Researcher: Which surface does this antibody Fv cover on Caenorhabditis briggsae Mediator subunit 20 (mdt-20)?

Target: MGVSWVFEAEQTAKSVERILEGIGAELMGQFQVDVIPYNPATPSTDYATNIVMHHSKCPQSTFSICPKTDFRVSPKAVCDRGFDLILGKLAGGLVIDNAGKIEINGNEYNIHSDWTVRVGTATQGTTVKGVVVEVEYDPTVIIVQCREMMAEFIKQVFNKYHETQPEIFKITEKPERYSTLDTMWQYLQIAAKLRKKT

Starting design: VH: EVQLVQSGAEVKKPGATVKISCKVSGYTFTDYYMNWVQQAPGKGLEWMGWVDPEDGETDVAEKFQGRVTITADTSTDTAYMELSSLRSEDTAVYYCARDLYFWGSYFDYWGQGTTVTVSS VL: DIQMTQSPSSLSASVGDRVTITCKASQSISSYVDWYQQKPGKAPKLLIYDASSLQSGVPSRFSGSGSGTDFTFTISSLQPEDIATYYCQQSYSTPYTFGGGTKVEIK

Backbone model:
Amino acid sequence: MGVSWVFEAEQTAKSVERILEGIGAELMGQFQVDVIPYNPATPSTDYATNIVMHHSKCPQSTFSICPKTDFRVSPKAVCDRGFDLILGKLAGGLVIDNAGKIEINGNEYNIHSDWTVRVGTATQGTTVKGVVVEVEYDPTVIIVQCREMMAEFIKQVFNKYHETQPEIFKITEKPERYSTLDTMWQYLQIAAKLRKKT
Amino acid sequence: EVQLVQSGAEVKKPGATVKISCKVSGYTFTDYYMNWVQQAPGKGLEWMGWVDPEDGETDVAEKFQGRVTITADTSTDTAYMELSSLRSEDTAVYYCARDLYFWGSYFDYWGQGTTVTVSS
Amino acid sequence: DIQMTQSPSSLSASVGDRVTITCKASQSISSYVDWYQQKPGKAPKLLIYDASSLQSGVPSRFSGSGSGTDFTFTISSLQPEDIATYYCQQSYSTPYTFGGGTKVEIK
Repeated sequence: MGVSWVFEAEQTAKSVERILEGIGAELMGQFQVDVIPYNPATPSTDYATNIVMHHSKCPQSTFSICPKTDFRVSPKAVCDRGFDLILGKLAGGLVIDNAGKIEINGNEYNIHSDWTVRVGTATQGTTVKGVVVEVEYDPTVIIVQCREMMAEFIKQVFNKYHETQPEIFKITEKPERYSTLDTMWQYLQIAAKLRKKT
Repeated sequence: EVQLVQSGAEVKKPGATVKISCKVSGYTFTDYYMNWVQQAPGKGLEWMGWVDPEDGETDVAEKFQGRVTITADTSTDTAYMELSSLRSEDTAVYYCARDLYFWGSYFDYWGQGTTVTVSS
Repeated sequence: DIQMTQSPSSLSASVGDRVTITCKASQSISSYVDWYQQKPGKAPKLLIYDASSLQSGVPSRFSGSGSGTDFTFTISSLQPEDIATYYCQQSYSTPYTFGGGTKVEIK
């Protein structure tokens, strides 16, 4: 996976997809991201809510984040798919919160082979919470090489959203390799905000 | 120590506007959401809305839509709630309250409250 | 909007009694319920978050339980300083909503 810029769209998923189709984007299939809270079974100063996440484009991976104030101080890990089974077997540890889960389901598009755009509807239970768009530039994992180009792409395609860069794009004293965890952090931040909206 | 200090009591006429401040100290203002809660005399608590001081995004309960503006000033670490077109039923105590967790919305610290009295 | 039906609206009990207050949500809200204590003329004070987690500095005689739609707040041994109004609040989705409150008095 390359560098991704994830944002909430104000339009419906179908409106966003019409924009993509209008510029010649090719539908490549479906995608899913889920954001699953696991809460401490008992009150403890040593345990905190753990957010377990999956992205359908990384089917062998489970992402685990304990969200703190920002990315740099938040404990995080990439695990294999067996991690969910281990969590379910930990007596007295963490309890899954299915009702607090955010699911993002939608379609994936390709534009000129270098760009992948994912458009999904976020739901909590049966409630639609919003529309999430992921723009991925596939050829690099170095943010500084592509962030200005990605902003221009978003401006040209959507004429909006390009002015608010993801937090992860601002954390650069030097070039850093972008990882899938950086994408999942963006999904986490958006999911957290969507839960707080009416 | 975390403190939320609100502006003083206000007496207003119907149709006026009130703006209540909530100045924070003892924590990083932009790391937490700020909420506003109304409590009419002898009544329960009613959520009005929140602001994210990091980017200024807000959400306002439908009951208050069009009359309430919730803002944050990061240069002074102060949140504001402005209520316009005041009516007698807006007579209440107004609280600011901080959200503790990134994932979740419970109010761990509250301002002392600001009494607004709307009378002719 | 999620309605929180809190009962009883008031109660009187003796010092040392076990006090139980309930809240029922109009839909499943997992464990996203918080409990607040409010003394006259004061701001609410958080006691319990996420249905059962005790806030730092809160005496252990306060507890909470429940999941889904039915939630319970308990004072295991009522003390004179516990005279207050208690509110549940759902934090599952906006608009955040409070129960109607329970006024607790000493006989």

Modeller: It covers the lysine-rich end of the last helix, a neighbouring hydrophobic patch and a nearby loop. Every structure and binding effect here comes from computation, not experiment. HC and LC mark heavy- and light-chain residues, numbered sequentially along each chain; residues without a prefix are the target's.

Researcher: HC S105 hydrogen-bonds to K196, and LC S30 to D97. Is HC S105D with LC S30R harmful or helpful?

Modeller: Very harmful, by prediction, so the start remains the working design. No reliable pose emerges, leaving no contacts to show which edit is responsible.

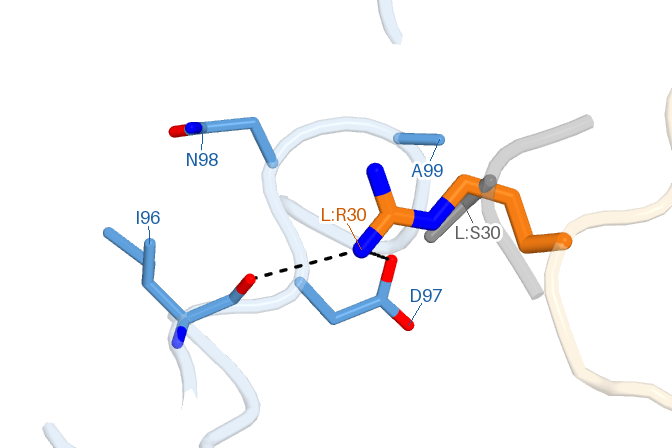
LC S30R, old side chain gray and new orange, with target I96, D97, N98 and A99 in blue. Here and below, any dashes link polar atoms that lie close in one sampled model; some don't hold up in repeat predictions, and the text doesn't count them.

Researcher: HC E54 has no steady contact, while HC F102 rests against P67, L188 and Q189. HC E54R with HC F102Y: good idea or bad?

Modeller: Good idea. Predicted affinity rises sharply, and both edits enter the working design. The tyrosine keeps those contacts, adds A192, and hydrogen-bonds to Q189 and the K68 backbone. The arginine only grazes T69 and Q189. Elsewhere, HC W103 gains a hydrogen bond to the G100 backbone. The added bonds may help, but neither edit can take sole credit.

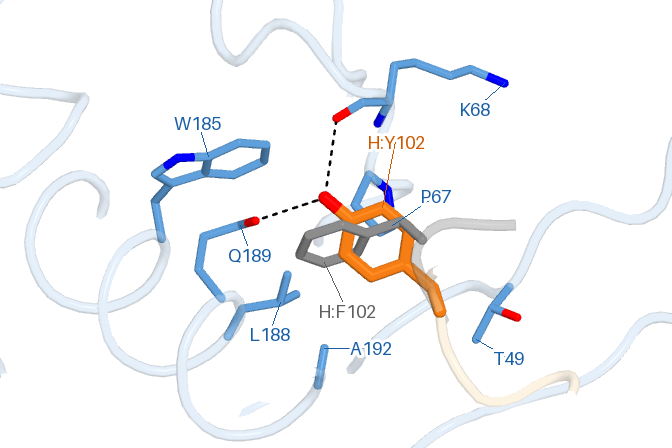
HC F102Y with target P67, K68, L188, Q189 and A192.

Researcher: HC W50 and LC T94 hold the target's tail around K196, HC Y101 skims the helix, and HC Y102 sits as described. Are HC W50D, HC Y101V, HC Y102H and LC T94W tolerated together?

Modeller: No, much of the predicted affinity is lost. The pose shifts: HC D50 has no steady contact, HC V101 brushes Q189, HC H102 meets P67 and K196, and LC W94 lies against K196 and K197. Losing aromatic packing along the helix and tail is a plausible cause.

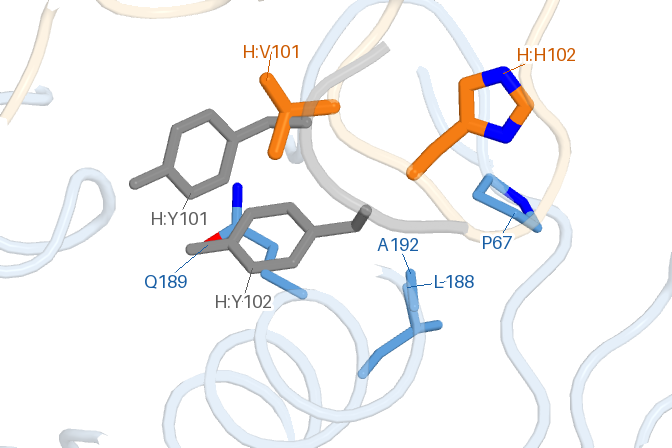
HC Y102H and HC Y101V with target P67, L188, Q189 and A192, the old binder overlaid on the new pose.

Researcher: LC Y32 hydrogen-bonds to D97 and touches A99, G100 and R195; LC P95 grazes T198. Imagine LC Y32L and LC P95Q, plus HC Y102W at the P67 and Q189 contact. How would affinity compare?

Modeller: It is predicted to be far lower, with no dependable pose. Tryptophan might crowd its site, and leucine cannot supply tyrosine's hydrogen bond, but these remain guesses.

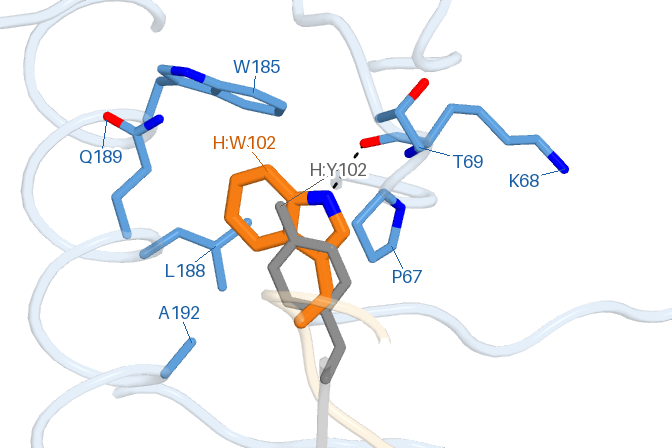
HC Y102W with target P67, K68, W185, L188 and Q189.

Researcher: HC Y101 skims the helix, HC G104 brushes K196, and HC S105 hydrogen-bonds to it. LC D50 has no steady partner, and LC S93 grazes K129. Are HC Y101F, HC G104S, HC S105D, LC D50A and LC S93D together harmful or helpful?

Modeller: Helpful, in the prediction, and all are kept. HC D105 forms salt bridges with R195 and K196, and LC D93 with K129; the others make little or no contact. Matching charges probably helps, though no edit is isolated. HC S105D, part of an earlier losing pair, is acceptable in this company.

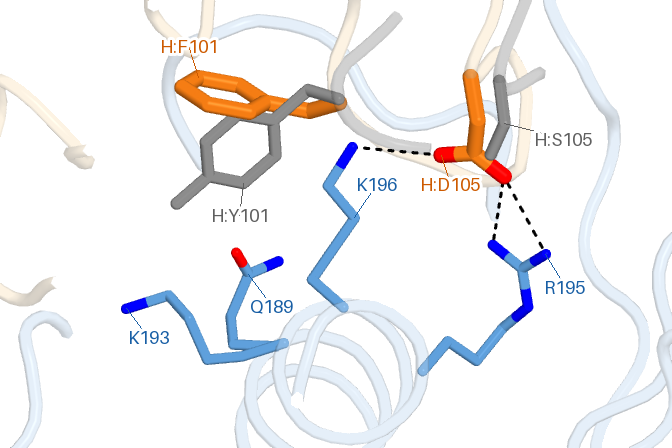
HC S105D and HC Y101F with target Q189, K193, R195 and K196.

Researcher: Neither HC Y106 nor HC Y109 steadily touches the target. HC Y106W with HC Y109P: good idea or bad?

Modeller: Neither, really. Modelled binding holds steady, and the pair is left out. Both positions still lack steady contacts, which may be why.

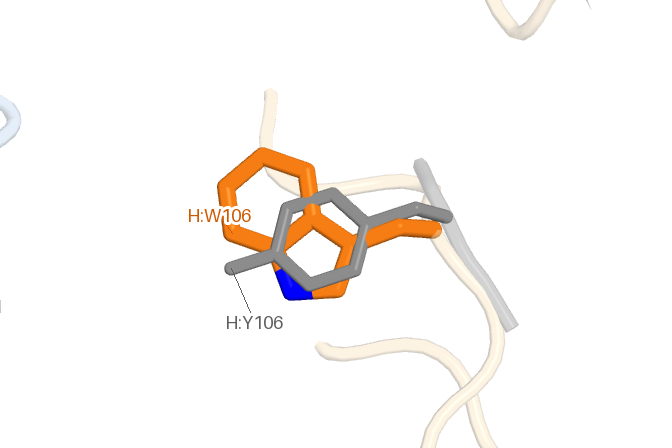
HC Y106W, with no target residue near enough to draw.

Researcher: HC N35 and HC F101 lack steady contacts, and HC S104 brushes T49. Is a mutant with HC N35H, HC F101Y and HC S104H tolerated?

Modeller: No, computed affinity falls. HC H35 has no steady partner, HC Y101 grazes K196, and HC H104 grazes N39 and T49. LC Y96 loses a hydrogen bond to K196, so the larger side chains may disturb their neighbours.

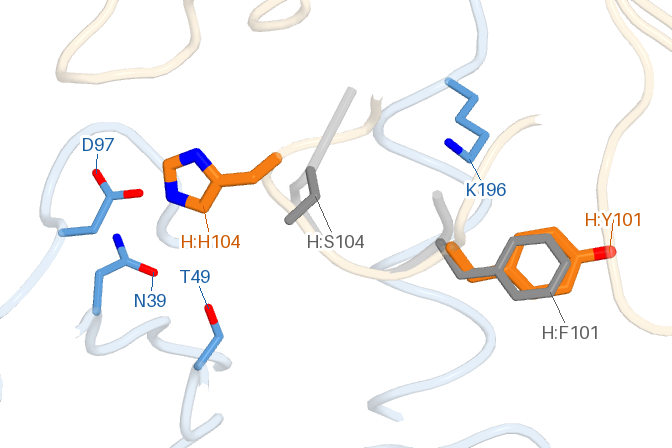
HC S104H and HC F101Y with target N39, T49, D97 and K196.

Researcher: HC D59 touches K197 and hydrogen-bonds to T198, LC D93 pairs with K129, and LC P95 grazes T198. How would a mutant with HC D59Y, LC D93Q and LC P95N compare?

Modeller: Its expected affinity is comparable, so the working design stands. The tyrosine preserves the T198 bonds, and the asparagine stays marginal. The K129 salt bridge disappears, perhaps offset by new hydrogen bonds elsewhere to K68 and T198.

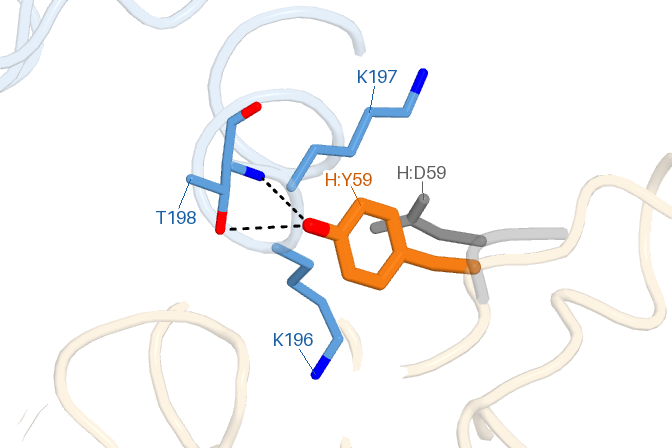
HC D59Y with target K196, K197 and T198.

Researcher: HC W103 nestles among V35, P37, I51, G100 and the helix from L188 to R195. HC Y102 touches P67, Q189 and A192, while HC F101 has no steady partner. Are HC F101Y, HC Y102S and HC W103S harmful or helpful?

Modeller: Severely harmful to predicted binding, and no trustworthy pose remains. The serines are probably too small and polar to cover the hydrophobic patch.

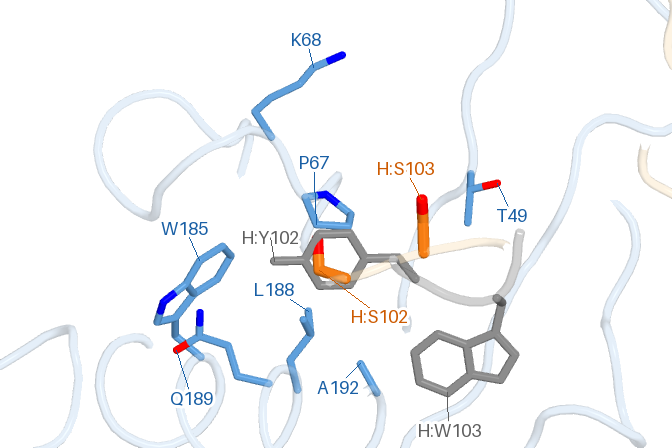
HC W103S and HC Y102S with target P67, W185, L188, Q189 and A192.

Researcher: Framework residue HC V60 makes no steady contact. HC V60Y: good idea or bad?

Modeller: Neither. Predicted binding is about level, so valine stays. The tyrosine only brushes T198, apparently too lightly to matter.

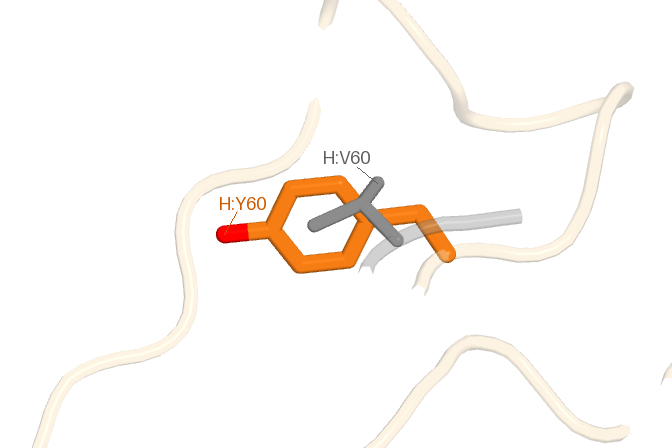
HC V60Y, with no target residue close enough to show.

Researcher: HC L100 grazes K196, while HC Y106 and HC Y109 still lack partners. Are HC L100R, HC Y106W and HC Y109P tolerated?

Modeller: Yes, and predicted affinity even improves slightly, so they join the working design. HC W106 now leans on Y47, as does LC Y49, which also hydrogen-bonds to the S44 backbone. HC P109 stays off the target. The other two edits were neutral without HC L100R, so it seems to tip the balance, perhaps indirectly, since the arginine itself only grazes K196.

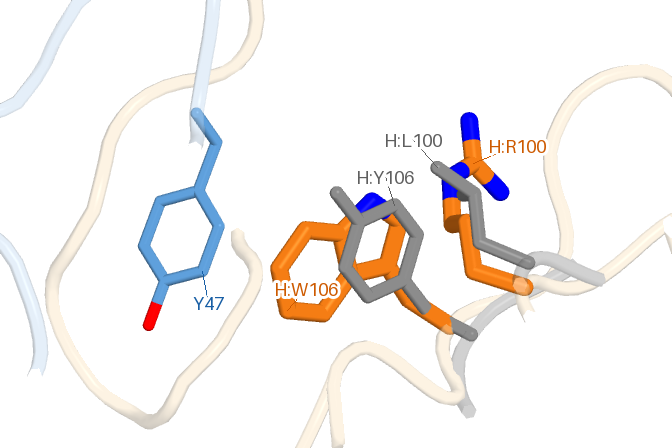
HC L100R and HC Y106W with target Y47.

Researcher: HC Y102 lies against P67, Q189 and A192 and hydrogen-bonds to Q189. Imagine a version differing only by HC Y102F. How would it compare?

Modeller: Computed affinity is roughly unchanged, and tyrosine stays. Phenylalanine loses the hydrogen bond but keeps the packing and adds L188. The ring seems to matter more than the hydroxyl, which cautions against crediting the earlier gain to that group.

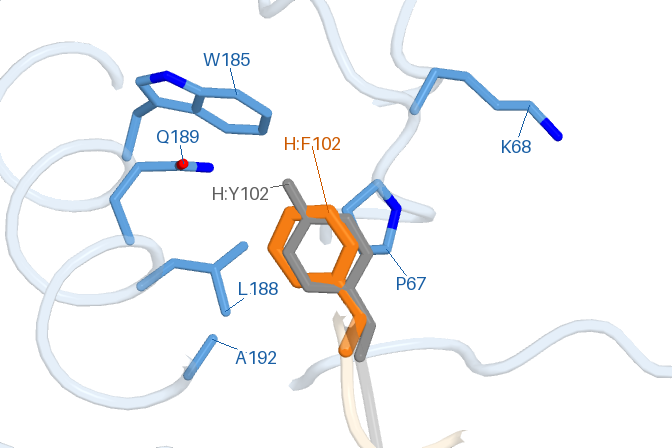
HC Y102F with target P67, L188, Q189 and A192.

Researcher: HC V60 has no steady partner, and HC F101 now brushes A192. Is HC V60Y with HC F101Y harmful or helpful?

Modeller: Neither; the prediction is roughly neutral, and the edits are set aside. HC Y60 skims T198, and HC Y101 the helix. This suggests that earlier losses involving HC F101Y came from its companion edits.

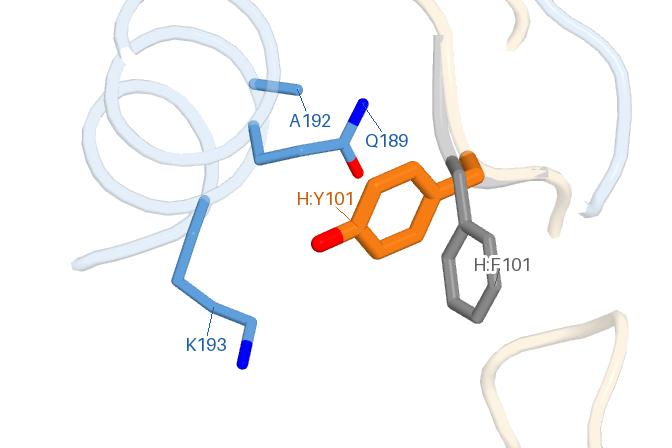
HC F101Y with target Q189, A192 and K193.

Researcher: HC D52 forms a salt bridge with K193, and LC S30 lightly touches D97 and A99. HC D52Y with LC S30F: good idea or bad?

Modeller: Bad idea; modelled binding drops. LC F30 settles against A99, but HC Y52 hardly reaches K193, which also loses packing from HC Y33 and HC W50. Loosening the hold on that lysine is the likelier cause, though the edits are not separated.

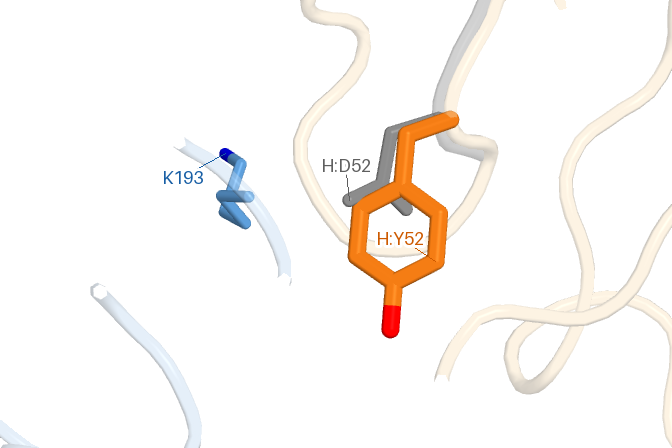
HC D52Y with target K193.

Researcher: Which design comes out best overall?

Modeller: The one carrying HC E54R, HC L100R, HC Y101F, HC F102Y, HC G104S, HC S105D, HC Y106W, HC Y109P, LC D50A and LC S93D. It is predicted to bind far better than the start, with a confidently modelled interface.

Final design: VH: EVQLVQSGAEVKKPGATVKISCKVSGYTFTDYYMNWVQQAPGKGLEWMGWVDPRDGETDVAEKFQGRVTITADTSTDTAYMELSSLRSEDTAVYYCARDRFYWSDWFDPWGQGTTVTVSS VL: DIQMTQSPSSLSASVGDRVTITCKASQSISSYVDWYQQKPGKAPKLLIYAASSLQSGVPSRFSGSGSGTDFTFTISSLQPEDIATYYCQQSYDTPYTFGGGTKVEIK

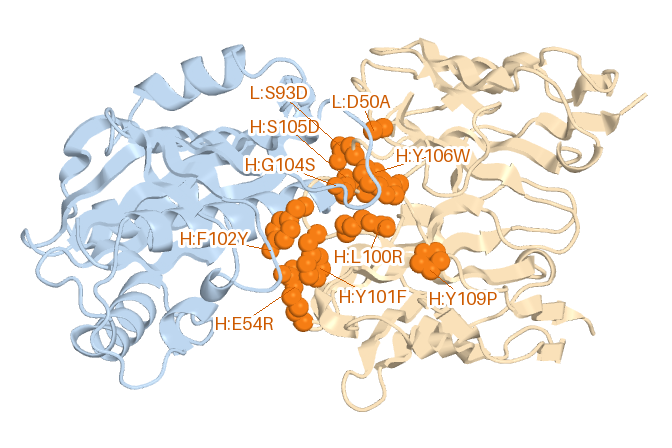
The whole final complex, target pale blue and binder pale orange, with side chains that differ from the start as orange spheres.

Researcher: What does this target want from a binder?

Modeller: The predictions favor aromatic packing surrounded by acidic side chains. HC W103 covers the hydrophobic patch, with tyrosine or phenylalanine beside it at HC 102. HC D52, HC D55 and HC E57 pair with K193, while HC D99 and HC D105 pair with K196, the latter also reaching R195. HC W50 and LC T94 hold the tail, LC Y32 holds D97, and extending onto Y47 may add a little.

The edges, including HC 59, HC 60 and LC 93, look more forgiving. Although the losses all come from combined edits, they argue against shrinking the central aromatics, replacing the residues that hold the tail and D97, or trading an acid beside K193 for bulk.